# Antibody contacts with a Pseudomonadota signal recognition particle protein

## The starting design

The binder was an antibody Fv directed at a signal recognition particle protein from Pseudomonadota, possibly a single domain. Every structure and binding outcome here was predicted by computation, not measured.

Target sequence: MKLRYFGCCVLTLVVTEARAAASYEVVSNVGSVLAAEEFCGLNYDQPAIAAYIEKNVPADDMTFASSLNMQVIGVKAFQKEMSASQKTAHCTQIARVAKSYGFTK

Starting design: VH: QVQLVQSGPEVKKPGASVKVSCKASGYTFSSLIISWVRQAPGQGLEWLGWIIPESGQANYAQKFQGRVTMTTDTSTSTASMELRSLRSDDTAVYYCARKRLIKAEKNEPSYIYILDPWGQGTLVTVSS VL: DIQMTQSPVSLSASVGDRVTITCRASQSINKAVNWYQQKPGRAPKLLIYYASDLHTGGPSRFSGRGSETEFSLTISSLQPEDFATYYCQQDNHLPVTFGQGTKLEIK

Predicted structure:
Amino acid sequence: MKLRYFGCCVLTLVVTEARAAASYEVVSNVGSVLAAEEFCGLNYDQPAIAAYIEKNVPADDMTFASSLNMQVIGVKAFQKEMSASQKTAHCTQIARVAKSYGFTK
Amino acid sequence: QVQLVQSGPEVKKPGASVKVSCKASGYTFSSLIISWVRQAPGQGLEWLGWIIPESGQANYAQKFQGRVTMTTDTSTSTASMELRSLRSDDTAVYYCARKRLIKAEKNEPSYIYILDPWGQGTLVTVSS
Amino acid sequence: DIQMTQSPVSLSASVGDRVTITCRASQSINKAVNWYQQKPGRAPKLLIYYASDLHTGGPSRFSGRGSETEFSLTISSLQPEDFATYYCQQDNHLPVTFGQGTKLEIK
């Protein structure tokens, strides 16, 4: 009986839906850059990647790792279909974005 | 022409298992991800999971965890979904679909996963 | 889980009408919404991706808009072939979720 006047509302808050998620752009862009490390012959600074994620991904986003993994898989599949010219264009842009994120010097 | 062709309809008793297959043609099987979605009669769409043929890694919806197994056979370009311990509320049309990444074109530097194409669907009926 | 709530559940309309179907996400998903059309006895077919991008070969009378939690699909002038069920979908978070569907029927 006491549970009904407000304890249920508190329990509802505790059994929360996900309250925050990384921006779709963060997942998409980071995933694309990470997928291209080997493909484009780049070598990323692992601490810099961690720092970027810590800054841009909510700490309580329990789905980020799986969303990122799926993005990486999809971009790698996309890369397998590229022509040589498409690869050159792609890797040129990836290198610029990776540098802007601080993943490379 | 990308196509997904599914196995024929199944009638099962409660407690049995069913295996639905999905054969891909018109593209490289190792570069696709196969998602499985079902639709009970007169109801909406419900996601079951997906499988990545290259690694064999699968991801299942929690509702089906422990009852579903997804597999692939690269030599035949076939994905399969097995649902065990069938109940009457498992009666549905089961779809396979290619989960693929597409570039968003309206000034967005982003990619999104879509389901395209879909198989024709496989009716599974579970009745005593 | 992200709930996708469609409105209305069903809708009767005439050929030539303008129709808008809405989809609300239980939390922000940016623009990560797809729309599917399903005709009776057929598999769903991708119509709109990323909230507003029309899939190749889709009729220009279909448009999508929205961001964060509120999304809509508009058909500017209904054609006989547009009577179908429409589903919104998110894949920003696992599990993948669909709206419950909006059935569009001829009046």

H: and L: mark heavy- and light-chain residues, and target residues have no prefix. Numbering is sequential along each chain.

The Fv sat on a mostly helical surface. CDR-H3 reached from Tyr24 and Ser28 across to Met70, Gly74, Val75 and Phe78, while the light chain gathered around Tyr24. H:Glu54 and H:Arg98 formed salt bridges with Lys80 and Glu81, respectively. Each mutant was built on the running best, initially this design.

## CDR-L3, CDR-H3 and CDR-L2

The first mutant changed L:His93 to Ser. The histidine had rested against Ala21 and hydrogen-bonded to Thr63. In comparison to the running best, this binder showed a predicted loss of affinity. It could not be placed reliably on the target, perhaps because serine was too short to preserve those contacts.

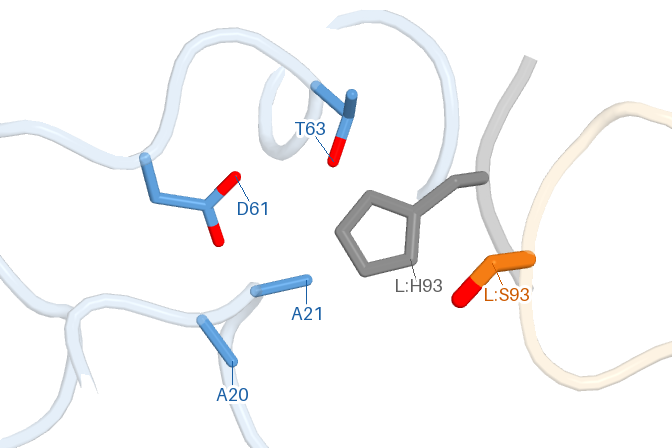
L:His93 to Ser near Ala21 and Thr63, with the old side chain gray, the new one orange and target residues blue. These views use one predicted model apiece and draw its polar contacts as dashes; some don't hold up in repeat predictions, and the text doesn't count them.

The next mutant combined H:Glu108 to Phe, H:Tyr111 to Ser and H:Tyr113 to Ile. The glutamate had sat near the like-charged Glu25. H:Tyr111 had made backbone hydrogen bonds with Tyr24 and Ser28 and touched Phe78, while H:Tyr113 had lain against Met70 and Gly74, hydrogen-bonding to their backbone. The variant was predicted to engage the target less strongly than the running best did. Its pose was uncertain, and losing the aromatic rings may have outweighed any relief of charge repulsion.

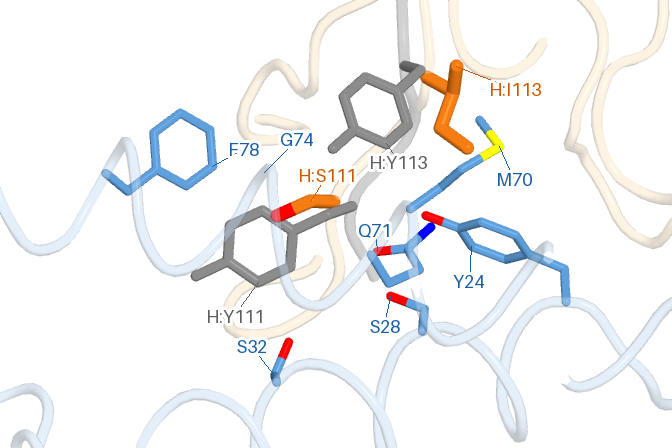
H:Tyr111 to Ser and H:Tyr113 to Ile, with Tyr24, Ser28, Met70, Gly74 and Phe78.

L:Tyr50 to Met replaced a ring that leaned on Tyr24. Judged against the running best, the modelled hold was neither appreciably firmer nor looser. Methionine still met Tyr24, suggesting that another hydrophobic side chain could serve, although H:Lys99 lost contact with Met70. The tyrosine was kept.

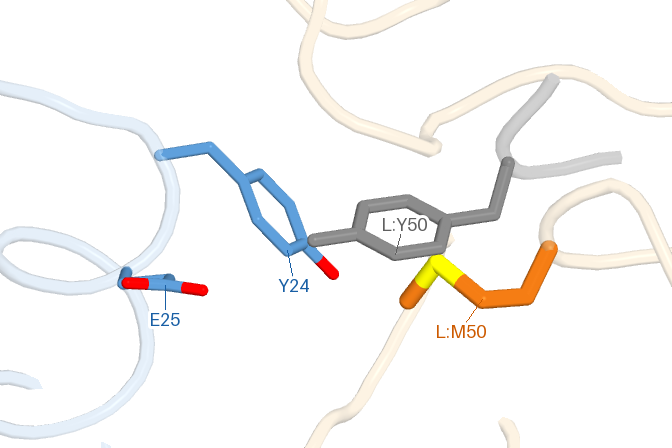
L:Tyr50 to Met beside Tyr24 and Glu25.

## The Ile73 surface and the light-chain edge

H:Ile33 to Tyr, H:Ile52 to Asp and L:Asn30 to Met came together. H:Ile33 had grazed Met70 and Ile73, H:Ile52 had pressed against Ile73, and L:Asn30 had hydrogen-bonded to Ser23 and touched Tyr24. Carrying these substitutions, the binder was expected to attach far less firmly. No dependable pose emerged. Charge or extra bulk against a hydrophobic patch, or the lost hydrogen bond, could each have contributed.

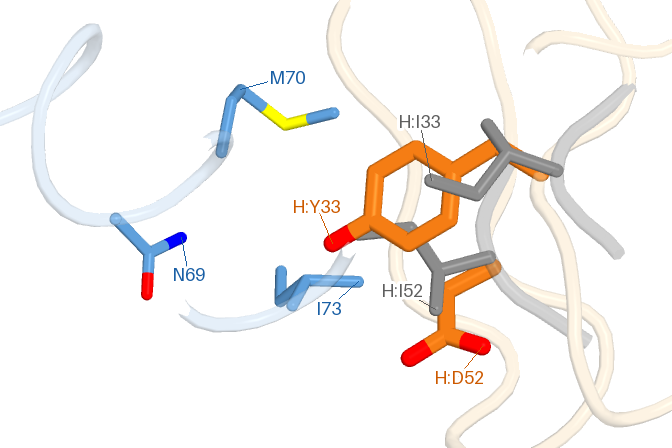
H:Ile33 to Tyr and H:Ile52 to Asp near Met70 and Ile73, with the variant laid onto the earlier pose.

L:Gln27 to Val altered a residue that only brushed Arg19 and Ala20. The predicted affinity roughly equalled that of the running best. Valine made no consistent target contact, as might suit a peripheral position. Contacts of H:Tyr113 with Gly74 and L:Asn30 with Tyr24 also lapsed, and the substitution was not adopted.

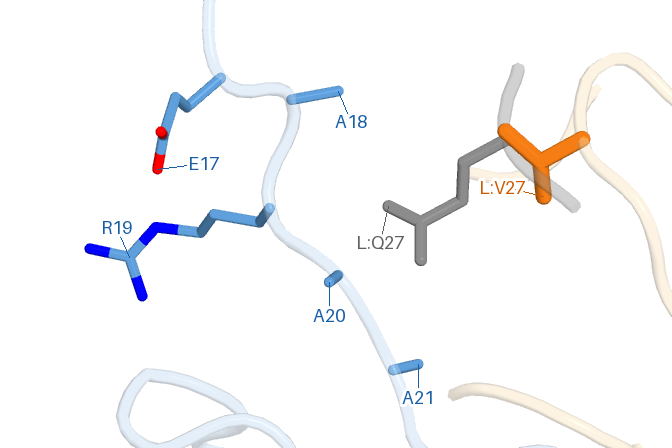
L:Gln27 to Val near Arg19 and Ala20.

L:His93 to Lys revisited the contact with Ala21 and Thr63. Compared with the running best, this binder showed a computed loss of affinity. Its placement was unreliable, and a flexible, charged chain may have been a poor stand-in for the compact ring.

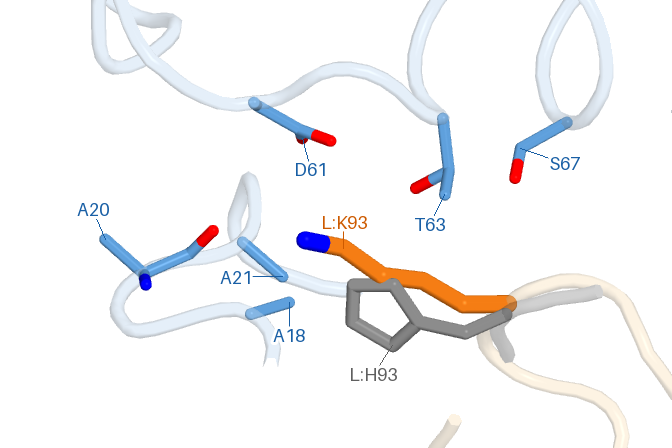
L:His93 to Lys near Ala21 and Thr63, with the variant laid onto the earlier pose.

## Heavy-chain loops and light-chain neighbours

H:Glu54 to Asn was paired with H:Leu101 to Gln. The glutamate had bridged to Lys80, and the leucine had covered Gly74 and Val75. This variant was predicted to engage the target much less strongly than the running best did. The model found no trustworthy arrangement. Removing a salt bridge and putting an amide on a nonpolar surface were both plausible causes.

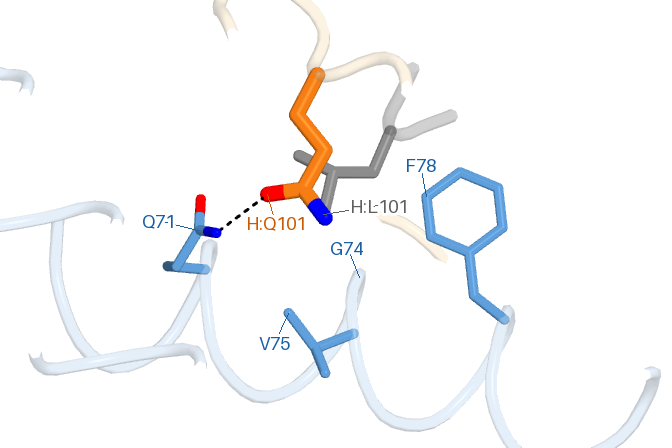
H:Leu101 to Gln beside Gly74, Val75 and Phe78.

Another mutant joined H:Ser30 to Thr, at a position without lasting target contact, with L:His93 to Val, at the Ala21 and Thr63 site. Against the running best, its predicted hold was looser, and its pose remained unsettled. Valine was not tested alone, but the serine and lysine results also suggested that histidine's combination of ring and hydrogen bonding mattered.

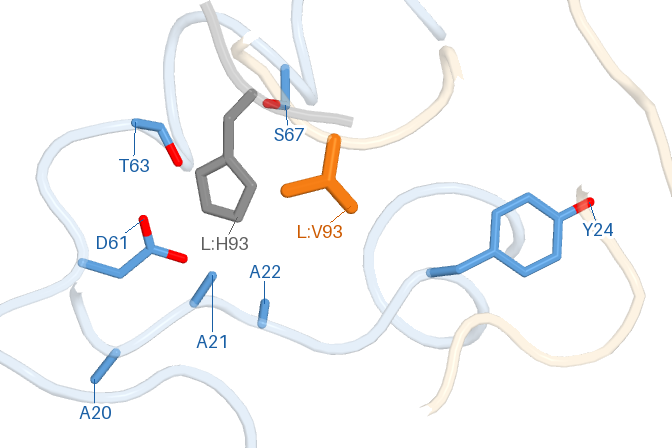
L:His93 to Val near Ala21 and Thr63.

H:Trp50 to Gly, H:Pro109 to Gly and L:Gln27 to Ile followed. The tryptophan had lain against Met70, the proline had skimmed Ser28 and Asn29, and the glutamine had brushed Arg19 and Ala20. With these changes, the binder was expected to attach far less firmly. It had no well-defined pose, possibly because the glycines removed the cover over Met70 and loosened CDR-H3.

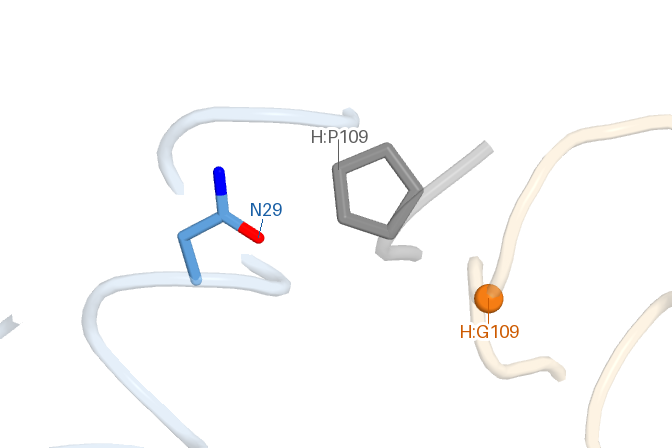
H:Pro109 to Gly beside Asn29.

## The Gly74 and Tyr24 helices

H:Leu101 to Met came with L:Asn30 to Asp. The leucine had contacted Gly74 and Val75, and the asparagine Ser23 and Tyr24. The predicted affinity greatly exceeded that of the running best, and both substitutions were carried forward. Methionine kept the leucine's contacts and reached Gln71, while H:Lys103 gained contact with Phe78. Aspartate hydrogen-bonded to the backbone of Tyr24 and Glu25, where a helix begins and exposed NH groups generally welcome a carboxylate. Either substitution, or both, could explain the gain.

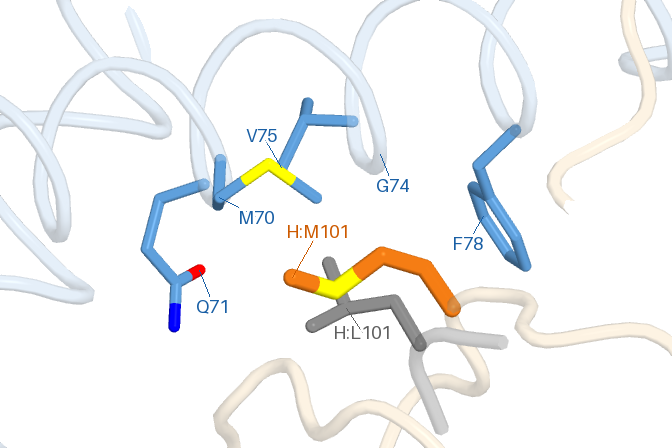
H:Leu101 to Met beside Gln71, Gly74 and Val75.

H:Trp50 to Leu and H:Lys103 to Trp changed residues touching Met70 and Phe78, respectively. In comparison to the running best, the binder showed a predicted loss of affinity. Both contacts survived, the new tryptophan reached Gln86, and nonpolar contacts appeared elsewhere. However, L:Asp30 lost its hydrogen bonds to Tyr24 and Glu25, and H:Tyr111 its backbone bond to Tyr24, which may have cost more than the packing returned.

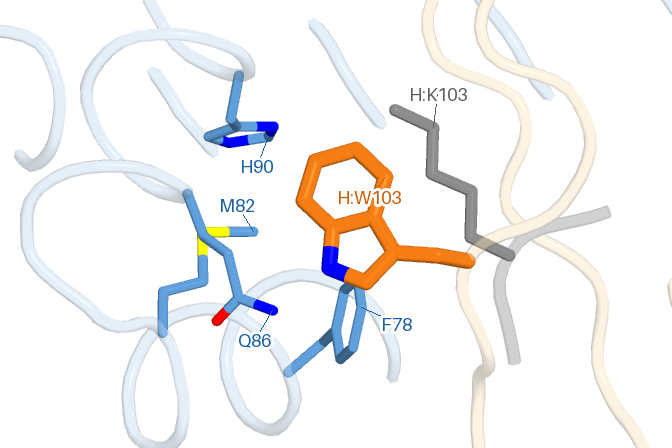
H:Lys103 to Trp near Phe78 and Gln86.

H:Ser110 to Leu replaced a small residue that scarcely reached Ser28. The variant was predicted to engage the target far more strongly than the running best did, and took its place. Leucine settled against Tyr24 and Glu25, with added contacts from H:Pro109 to Asn29 and H:Ile112 to Tyr24. Filling this space probably outweighed losing the H:Lys103 contact with Phe78 and the L:Asp30 bond to Glu25.

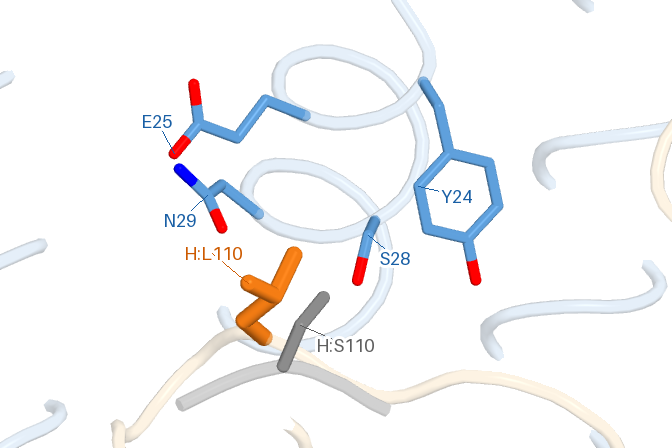
H:Ser110 to Leu beside Tyr24, Glu25 and Ser28.

## Around Met70, Lys80 and Phe78

H:Tyr113 to Pro was combined with L:Asn92 to Phe. The tyrosine had lain on Met70 and Gly74 and bonded to their backbone, while the asparagine had touched Tyr24. Judged against the running best, the modelled hold was much looser. Phenylalanine contacted Ser23, Tyr24 and Val27 and made a backbone hydrogen bond with Ser67. Proline only grazed Tyr24, and H:Met101 lost Gln71, so the missing tyrosine seemed the likelier cause.

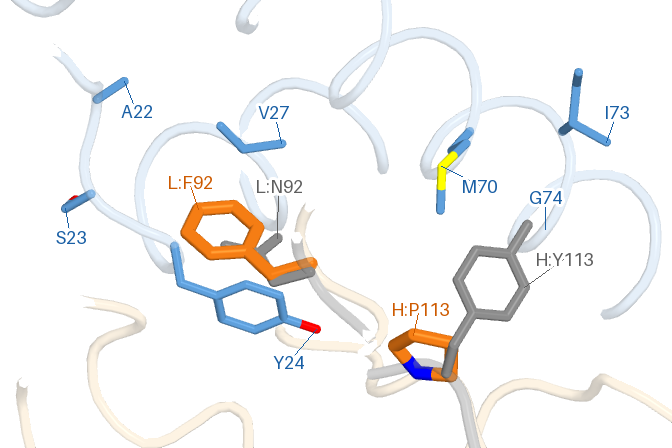
L:Asn92 to Phe and H:Tyr113 to Pro, with Tyr24, Val27, Met70 and Gly74.

H:Ile52 to Gly and H:Glu54 to Arg replaced an isoleucine now touching Met70 and the partner of Lys80. Carrying them, the binder was expected to attach much less firmly. The pose shifted, bringing arginine against Glu81 with a backbone hydrogen bond and leaving glycine barely in contact. Although new contacts formed at Phe78 and Asn29, H:Trp50 left Met70, H:Met101 left Gln71, and the H:Arg98 salt bridge broke. Charge reversal beside Lys80 and lost packing may both have driven the shift.

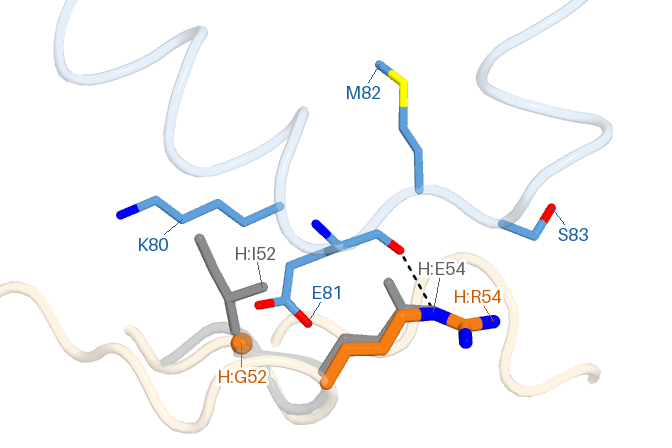
H:Glu54 to Arg and H:Ile52 to Gly near Lys80 and Glu81, with the old binder laid onto the new pose.

H:Lys106 to Pro and H:Tyr111 to Phe were tried with L:Asn92 to Phe. The lysine had lacked a stable contact, and the asparagine had touched Tyr24. The tyrosine had made backbone bonds with Tyr24 and Ser28 and by now met Ser32, Val75 and Phe78. The predicted affinity exceeded that of the running best, and all three substitutions were kept. Proline made a backbone hydrogen bond with Gln93, H:Phe111 retained the tyrosine's contacts and added His90, and L:Phe92 covered Ser23, Tyr24 and Val27. Broader packing and a stiffer loop may have helped, though no substitution was isolated.

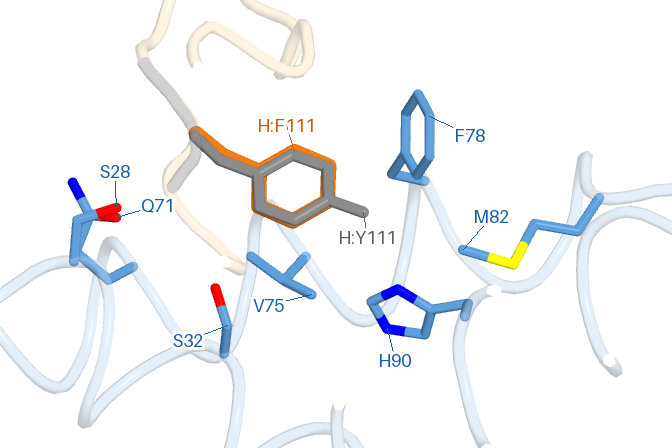
H:Tyr111 to Phe among Ser32, Val75, Phe78 and His90.

## The resulting interface

That mutant was the overall best, with a confidently modelled interface and much stronger predicted binding than the start. It carried H:Met101, H:Pro106, H:Leu110, H:Phe111, L:Asp30 and L:Phe92.

Final design: VH: QVQLVQSGPEVKKPGASVKVSCKASGYTFSSLIISWVRQAPGQGLEWLGWIIPESGQANYAQKFQGRVTMTTDTSTSTASMELRSLRSDDTAVYYCARKRMIKAEPNEPLFIYILDPWGQGTLVTVSS VL: DIQMTQSPVSLSASVGDRVTITCRASQSIDKAVNWYQQKPGRAPKLLIYYASDLHTGGPSRFSGRGSETEFSLTISSLQPEDFATYYCQQDFHLPVTFGQGTKLEIK

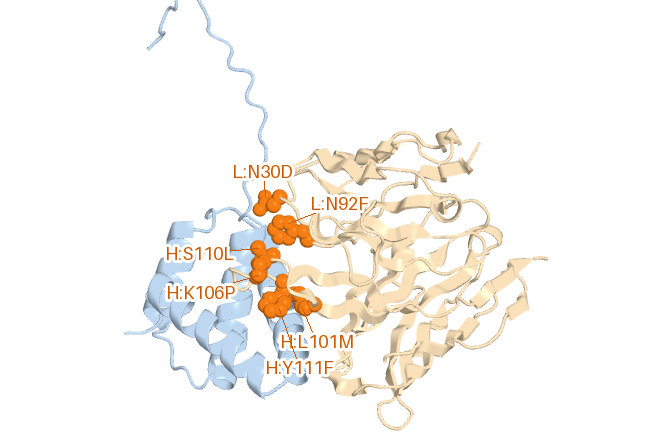
The whole final complex, with the target pale blue, the binder pale orange and side chains differing from the start as orange spheres.

The predictions favored surrounding Tyr24 with hydrophobic side chains, most clearly H:Leu110, alongside H:Ile112, L:Phe92 and either tyrosine or methionine at L:50. L:Asp30 supplied an acceptor for the backbone there. Along the Met70 to Phe78 helix, they favored H:Trp50 and H:Ile52, a flexible nonpolar residue at H:101, an aromatic ring at H:111 and a hydrogen-bonding tyrosine at H:113. H:Arg98 paired with Glu81, while the prolines at H:106 and H:109 met the Gln93 helix.

Replacing L:His93 in the starting design was disfavored. So, with the caution due to combined substitutions, were shrinking the heavy-chain aromatics, putting polar groups at H:52 or H:101, and removing the negative charge at H:54. Added packing appeared most useful when the hydrogen bonds to Tyr24, Met70 and Gly74 stayed intact.